# Side-chain swaps in a nanobody modelled against a bacterial sigma factor

The target is a stretch of a bacterial RNA polymerase sigma factor, a protein that directs the polymerase to promoters. The binder is a 126-residue nanobody (VHH).

Target sequence: DDLTLQEALNGFLGMLGEEKRNIFLRRYWYLDSVAEIAKRFGVSQSKVKTTLFRIRKQLREYLRKEGYTV

Starting nanobody: EVQLVESGGGLVQAGDSLRLSCTASGRTYGILTMAWFRQAPGKEREFVSVISLLSGKTDYADSVRGRFSISADSAKNTVYLQMNSLKPEDTAVYYCAVEPFPGFGNVRSPEGYAHWGQGTQVTVSS

Here is the predicted structure of the unmutated complex.
Amino acid sequence: DDLTLQEALNGFLGMLGEEKRNIFLRRYWYLDSVAEIAKRFGVSQSKVKTTLFRIRKQLREYLRKEGYTV
Amino acid sequence: EVQLVESGGGLVQAGDSLRLSCTASGRTYGILTMAWFRQAPGKEREFVSVISLLSGKTDYADSVRGRFSISADSAKNTVYLQMNSLKPEDTAVYYCAVEPFPGFGNVRSPEGYAHWGQGTQVTVSS
Repeated sequence: DDLTLQEALNGFLGMLGEEKRNIFLRRYWYLDSVAEIAKRFGVSQSKVKTTLFRIRKQLREYLRKEGYTV
Repeated sequence: EVQLVESGGGLVQAGDSLRLSCTASGRTYGILTMAWFRQAPGKEREFVSVISLLSGKTDYADSVRGRFSISADSAKNTVYLQMNSLKPEDTAVYYCAVEPFPGFGNVRSPEGYAHWGQGTQVTVSS
């Protein structure tokens, strides 16, 4: 409960595989669209969306477990 | 459970400036992206600007780039929109929006946002 959001996110990101982490950062740190991410990583837009959906669920669960109201 | 309150709208003349603000309260942990949209009468909500609370990176609709500037105080979950060189075509209700978790939608699309404020009216007369 004494972790900042940034510290909690760094911990969460450290638990992700490299592909998921990179997709997350492109979307939320660099504000790329799904289409831009798909082009950058050579994957389908559907793959990007599915990956972000799964990361979103995992992040919500992680933050709740760490005591954040999300 | 996230509440967004916009302020700063009003009636101004072409060429004037306004500064909008939007404060998020309630369940604000995990908010990564805050954005401004606007809706003119009879039109769909359109993207204005977005900022990443993680990096400070910004993006703008072409129609406002160079005139509007978005900034944030992430510690207070507050975003600002400085609107300079206002034109009558900027007349609209301006809405603040947030993704309470990493949404998977396009940051430029209304469908990418789960929580919206009630809006603040900006009217620019010639």

The target site is largely helical, with aromatic, aliphatic and basic side chains, and includes loop residues at Leu31, Ser33 and Tyr68 to Val70. Numbering is sequential along each chain and follows no antibody scheme.

All structures and outcomes here are model predictions, and none has been checked by experiment. Each mutant is compared with the parent, the best design up to that point. Swaps are always in the binder.

## Leu54Ser and Gly103Val

Leu54Ser in CDR2, combined with Gly103Val in CDR3, is disfavored by the calculation. Neither the starting design nor the mutant is placed reliably on the target, so contacts offer no explanation and the swaps cannot be judged separately. The starting design remains the parent.

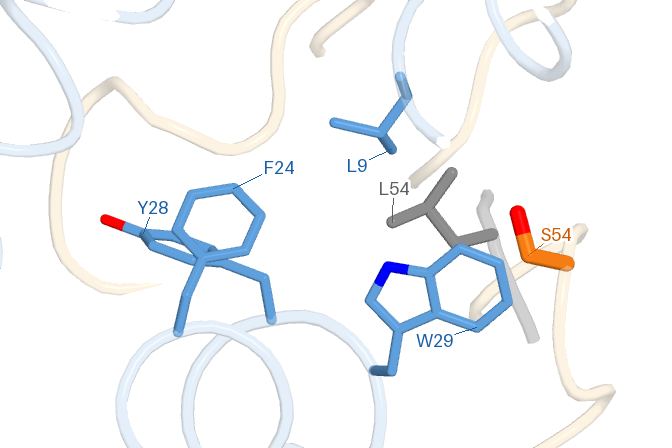
Leu54Ser with target Leu9, Phe24, Tyr28 and Trp29; in close-ups the old side chain is gray, the new one orange and target residues blue. The close-ups each come from a single predicted structure, whose polar contacts are dashed; the description keeps to bonds found in a majority of the models.

## Tyr29Ala

Tyr29Ala in CDR1 is predicted to strengthen binding greatly. The complex now has a well-defined arrangement, with binder Ala29 resting against target Tyr68. A methyl group may fit where the bulky tyrosine ring obstructed docking, although there is no reliable earlier structure to confirm this. The mutant becomes the parent.

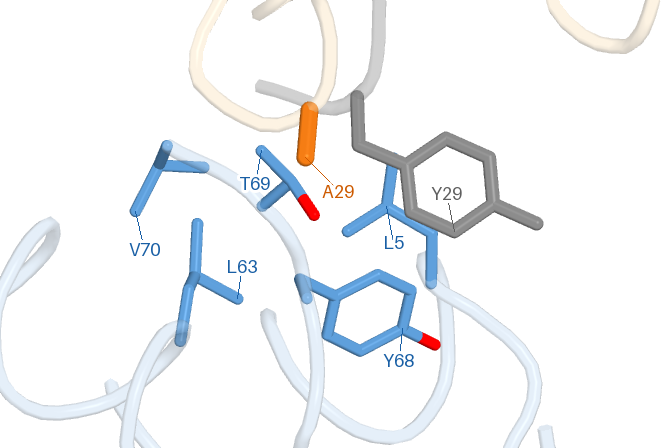
Tyr29Ala with target Leu5, Leu63, Tyr68, Thr69 and Val70.

## Val107Lys

With Val107Lys in CDR3, predicted affinity is much lower. The parent's Val107 lies against target Leu31, whereas the mutant has no dependable docking geometry. A long, charged lysine is probably a poor partner for this nonpolar side chain. The swap is dropped.

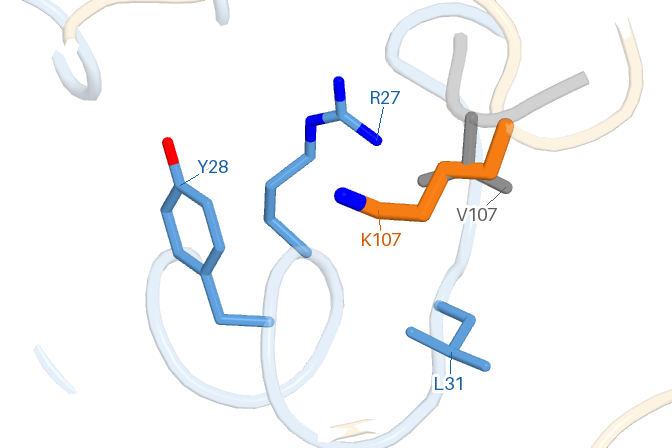
Val107Lys with target Arg27, Tyr28 and Leu31.

## Leu54Asn and Pro100Ile

Together, Leu54Asn in CDR2 and Pro100Ile in CDR3 are computed to be highly unfavorable. Binder Leu54 nestles among target Phe24, Tyr28 and Trp29, while binder Pro100 has no persistent contact. The mutant's placement is uncertain. A polar amide may suit the aromatic cluster poorly, but removing the proline could also disturb CDR3. Neither swap is kept.

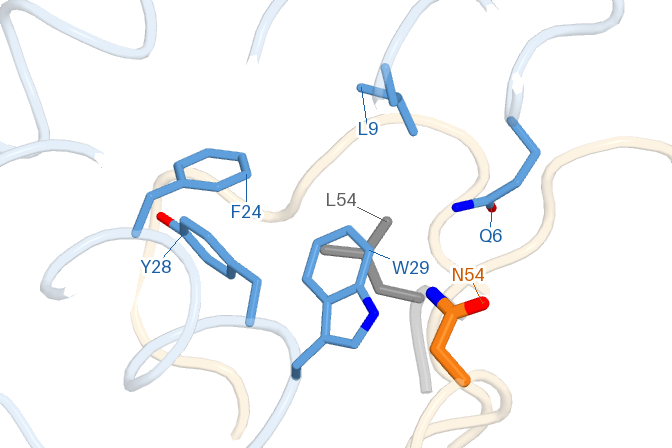
Leu54Asn with target Gln6, Leu9, Phe24, Tyr28 and Trp29.

## Ser52Thr

Ser52Thr in CDR2 is predicted to destabilize the complex severely. Binder Ser52 hydrogen-bonds to the backbone of target Tyr28 and sits against target Leu31. Threonine retains the hydroxyl, yet no clear binding mode survives, suggesting that its extra methyl crowds the site or misdirects that hydroxyl. Serine stays.

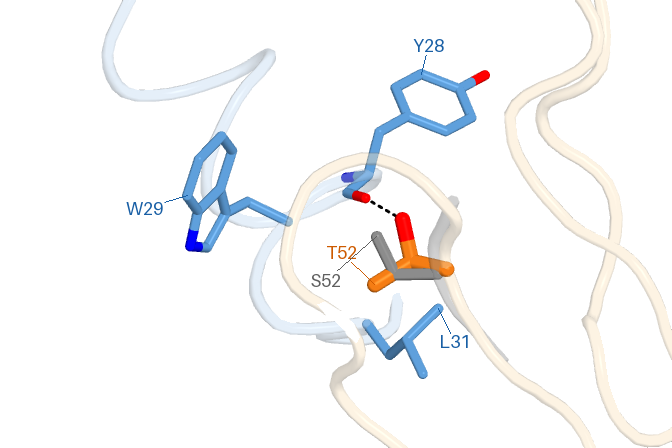
Ser52Thr with target Tyr28, Trp29 and Leu31.

## Leu32Ile

The CDR1 swap Leu32Ile is strongly disfavored by the calculation. The parent's Leu32 contacts target Phe24, Tyr28 and Arg56, but the mutant cannot be positioned with confidence. Both residues are hydrophobic and of equal size, so shape probably matters: isoleucine branches closer to the backbone. The parent is unchanged.

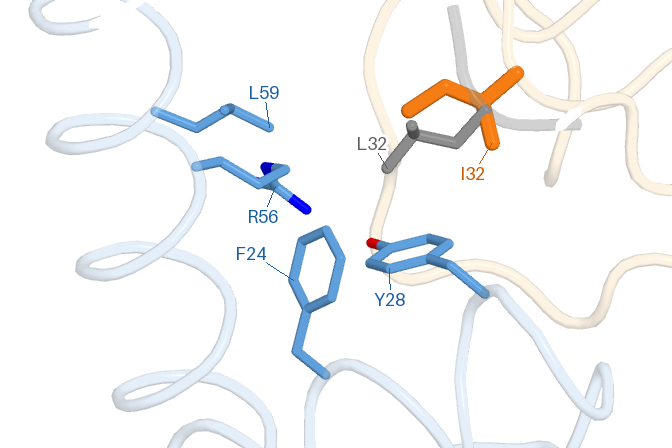
Leu32Ile with target Phe24, Tyr28, Arg56 and Leu59.

## Gly30Ala

Gly30Ala in CDR1 is predicted to weaken binding markedly. Binder Gly30 grazes target Arg56 and Leu63, and the alanine instead brushes Leu63 and Val70. Elsewhere, the backbone of binder Pro102 gains a hydrogen bond to target Arg56, while binder Lys57 loses contact with target Leu31. The methyl may shift the binder, though these modest changes hardly explain so large a penalty. The swap is discarded.

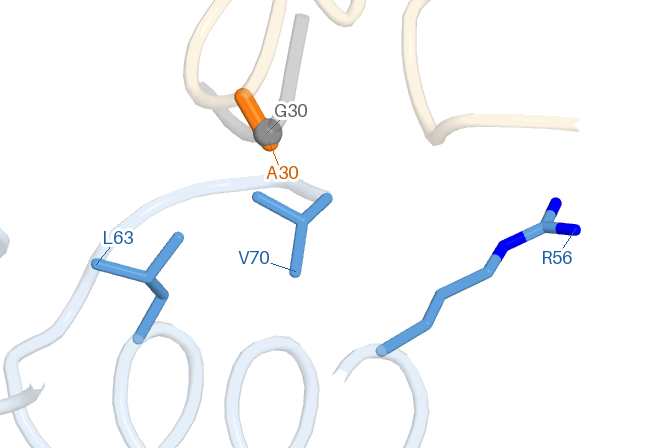
Gly30Ala with target Arg56, Leu63 and Val70.

## Leu32Gly

Predicted affinity is far lower for Leu32Gly in CDR1. Glycine removes the side chain that meets target Phe24, Tyr28 and Arg56, and the docking becomes ill-defined. Taken with the isoleucine mutant, this suggests that the position needs both the bulk and the shape of leucine, which is retained.

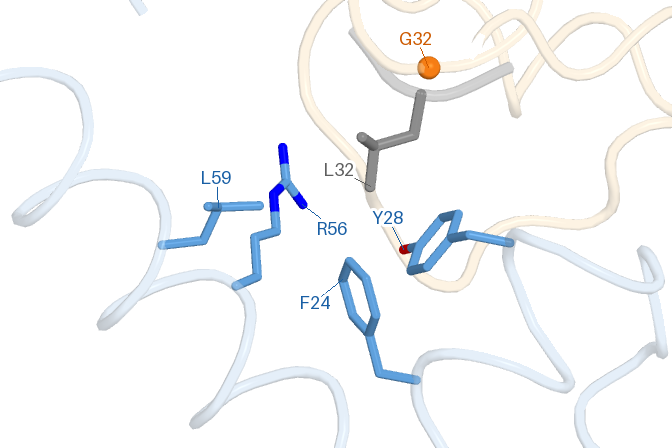
Leu32Gly with target Phe24, Tyr28, Arg56 and Leu59.

## Gly30Val

Gly30Val in CDR1 is computed to be very unfavorable. Where glycine only skims the target, valine presses against target Leu5, Leu63, Tyr68 and Val70. Binder Pro102 also gains contact with target Tyr28 and a backbone hydrogen bond to target Arg56. However, binder Ala29 parts from target Tyr68, and binder Leu32 from target Phe24. The added nonpolar bulk may pry its neighbors away, costing more than it provides. The parent stands.

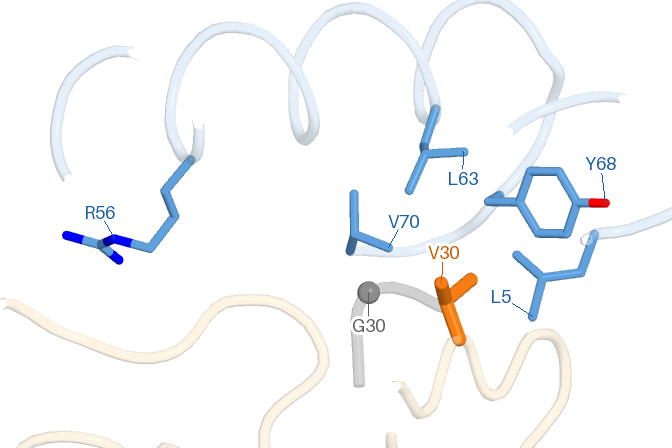
Gly30Val with target Leu5, Arg56, Leu63, Tyr68 and Val70.

## Arg27Tyr

Arg27Tyr in CDR1 is predicted to destabilize the complex substantially. Binder Arg27 lies along target Thr69, near the end of the chain, and the mutant has no trustworthy placement. A rigid, neutral ring may be unable to replace arginine's flexible reach and positive charge. The swap is not carried forward.

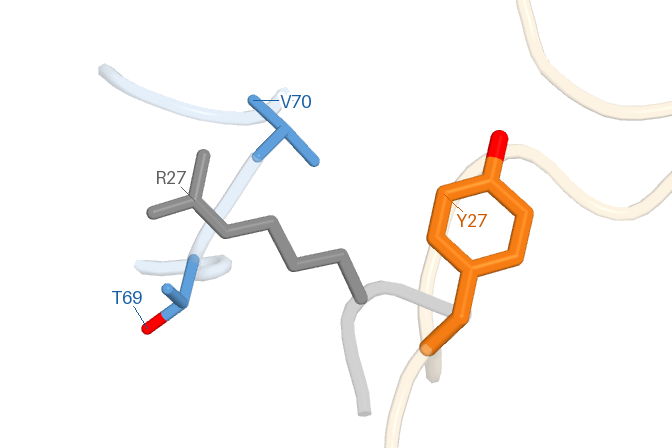
Arg27Tyr with target Thr69 and Val70.

## Pro100Tyr

Pro100Tyr in CDR3 is heavily disfavored by the calculation. Binder Pro100 makes no lasting contact with the target, so lost contacts do not explain why the mutant's orientation becomes uncertain. Proline may hold the loop in shape, which would also fit the earlier mutant containing Pro100Ile. Proline stays.

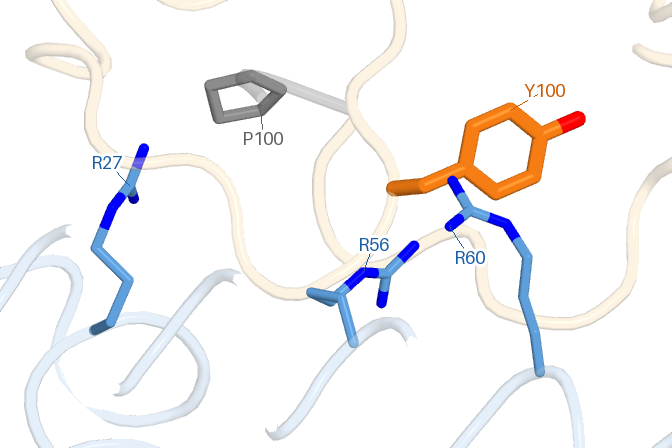
Pro100Tyr, with the mutant laid onto the parent's pose, beside target Arg27, Arg56 and Arg60.

## Arg27Ser and Asn106Arg

When Arg27Ser in CDR1 accompanies Asn106Arg in CDR3, predicted affinity is sharply lower. In the parent, binder Arg27 meets target Thr69, and binder Asn106 lightly touches target Arg27 and Ser33. The mutant yields no convincing complex. Serine may be too short, or the new arginine may be repelled by target Arg27; the effects are inseparable. Both swaps are dropped.

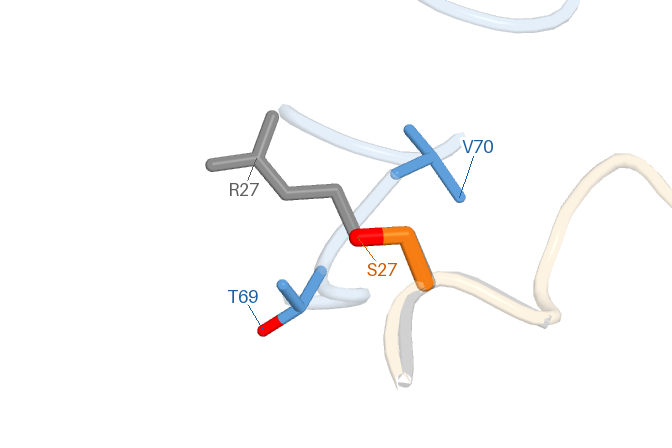
Arg27Ser, with the mutant laid onto the parent's pose, beside target Thr69 and Val70.

## Arg27Val

Arg27Val in CDR1 is predicted to weaken binding considerably. Valine still contacts target Thr69, as arginine does, so the contacts do not account for the loss. Every replacement tried here removes a long, positively charged side chain, suggesting that length or charge matters beyond simply touching Thr69. Arginine is kept.

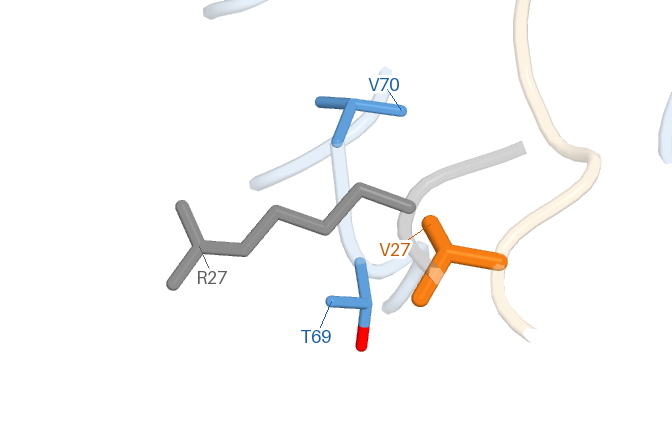
Arg27Val with target Thr69 and Val70.

## Pro102Phe

Pro102Phe in CDR3 leaves predicted affinity essentially unchanged. Binder Pro102 rests on target Arg56, while phenylalanine spreads across target Phe53, Arg56, Lys57 and Arg60. The backbone of binder Phe101 also gains a hydrogen bond to target Arg56. The broader contact brings no net gain, perhaps because proline's rigidity is lost. The parent is retained.

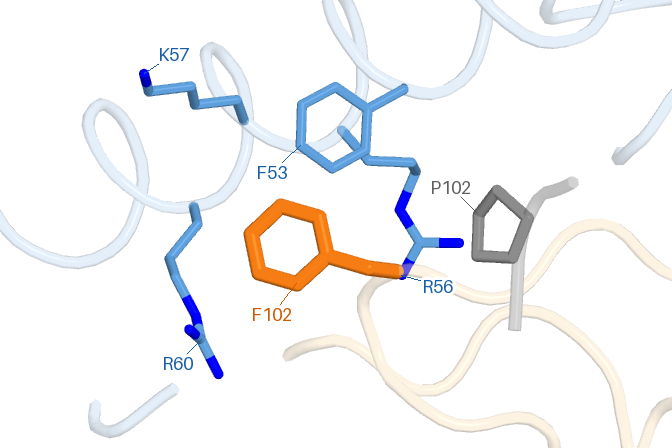
Pro102Phe, with the old binder laid onto the new pose, beside target Phe53, Arg56, Lys57 and Arg60.

## Pro102Arg

Pro102Arg in CDR3 is computed to be unfavorable. Proline's close contact with target Arg56 dwindles to a glancing one. This basic patch seems to accept a nonpolar ring, whether proline or phenylalanine, more readily than another positive charge. The swap is set aside.

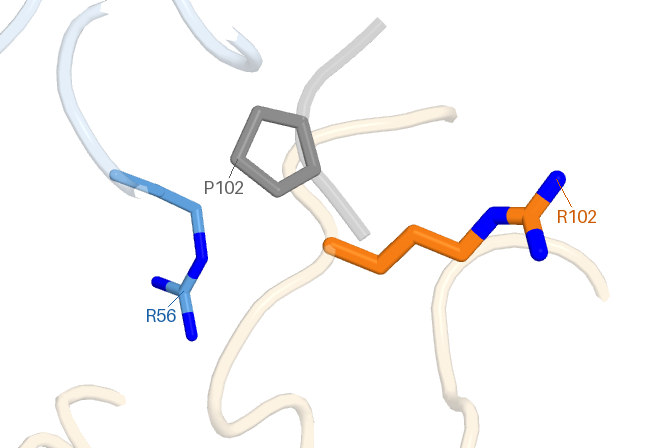
Pro102Arg, with the old binder laid onto the new pose, beside target Arg56.

## Lys57Val

For Lys57Val in CDR2, predicted affinity is lower. Binder Lys57 spans target Tyr30 and Leu31, but valine reaches only Leu31. Binder Leu54 also loses target Phe24, although binder Pro102 gains target Tyr28. Lysine's long hydrocarbon stem probably covers the Tyr30 ring in a way valine cannot. Lysine stays.

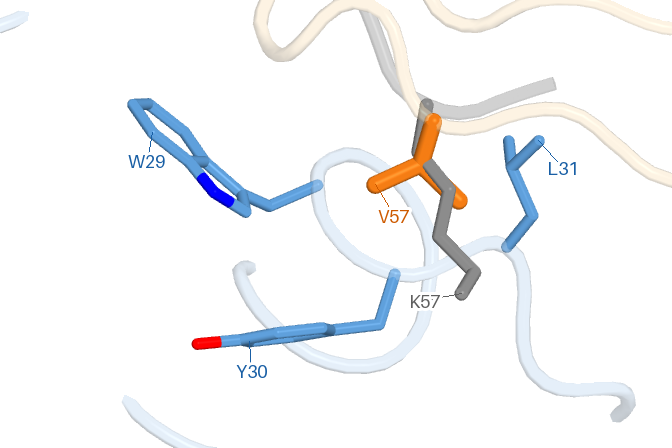
Lys57Val with target Trp29, Tyr30 and Leu31.

## Phe101Glu

Phe101Glu in CDR3 is predicted to stabilize the complex. Neither residue contacts the target consistently, but hydrogen bonds appear elsewhere. Binder Arg27 bonds to the backbone of target Val70, the backbone of binder Phe104 bonds to target Arg27, and binder Gly105 pairs backbone to backbone with target Val34. The benefit is probably indirect: glutamate may let CDR3 settle differently, or complement the target's basic residues from a distance. This mutant becomes the parent.

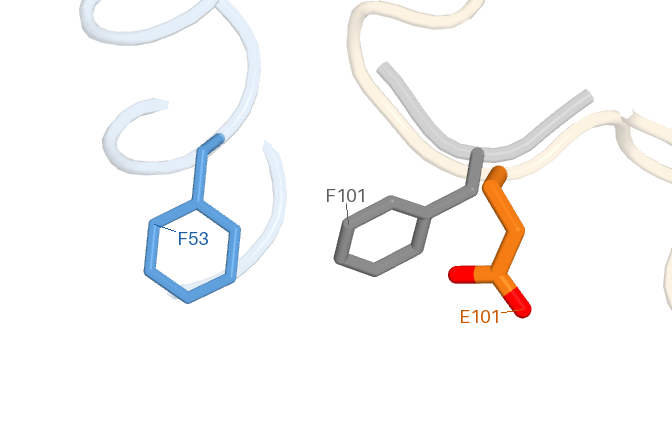
Phe101Glu with target Phe53.

## Gly30Ser and Thr33Ile

The CDR1 pair Gly30Ser and Thr33Ile is favored by the calculation. Binder Ser30 preserves the backbone hydrogen bond that Gly30 makes to target Arg56 in the current parent. Binder Ile33 fits snugly against target Tyr28 and Leu31, which threonine only grazes. Meanwhile, binder Leu54 loses target Phe24, and binder Val107 loses target Leu31.

Better hydrophobic contact at position 33 is a plausible explanation, but neither swap is tested alone. Given the alanine and valine results, serine may be tolerated through its polarity or through the changed surroundings. Both swaps are kept.

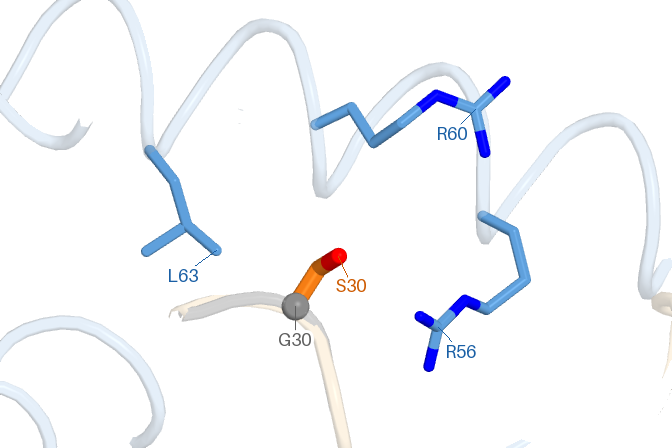
Gly30Ser with target Arg56, Arg60 and Leu63.

## The resulting design

The best design overall carries Tyr29Ala, Gly30Ser, Thr33Ile and Phe101Glu. It is very strongly favored over the start by the calculation, and its interface is modelled with confidence.

Final nanobody: EVQLVESGGGLVQAGDSLRLSCTASGRTASILIMAWFRQAPGKEREFVSVISLLSGKTDYADSVRGRFSISADSAKNTVYLQMNSLKPEDTAVYYCAVEPEPGFGNVRSPEGYAHWGQGTQVTVSS

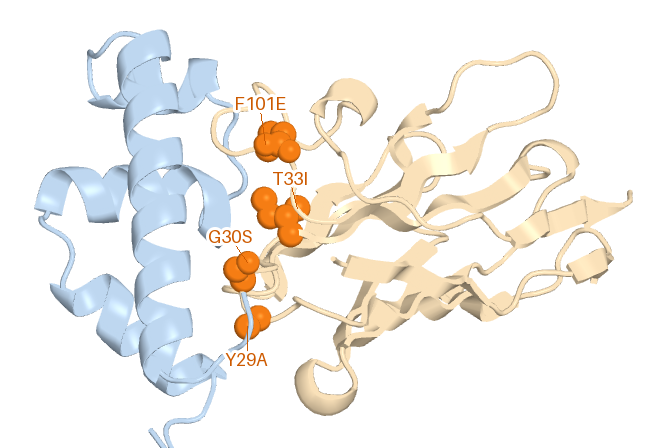
The whole final complex, with the target pale blue, the binder pale orange and side chains that differ from the start as orange spheres.

## What this target wants from a binder

The predictions favor aliphatic side chains around the target's aromatic cluster. Binder Leu32 meets target Phe24 and Tyr28, Ile33 meets target Tyr28 and Leu31, and Leu54 meets target Tyr28 and Trp29. The evidence is firmest for Leu32, since positions 33 and 54 change only in paired swaps. Alongside them, small hydroxyl residues, binder Ser52 and Ser55, hydrogen-bond to the backbones of target Tyr28 and Trp29, respectively, and the long binder Lys57 covers target Tyr30.

Near the target's C-terminus, the predictions favor a small residue at binder position 29, against target Tyr68, and arginine at binder position 27, reaching target Thr69 and Val70.

Target Arg56 forms a salt bridge with binder Glu99 and a hydrogen bond with the backbone of binder Ser30. Binder Pro102 lies against both Arg56 and target Phe53, and phenylalanine serves about equally well in its place. The backbones of binder Phe104 and Gly105 engage target Arg27 and Val34. Proline at binder position 100 and glutamate at 101 are favored despite having no consistent contact.

The calculations argue against tyrosine at binder position 29, alanine or valine at 30, branching next to the backbone at 32 or 52, shortening 32 or 57, replacing Arg27 or Pro100, and positive charge at 102 or 107. Extra contact alone does not ensure higher predicted affinity, particularly when it displaces neighbors that already fit.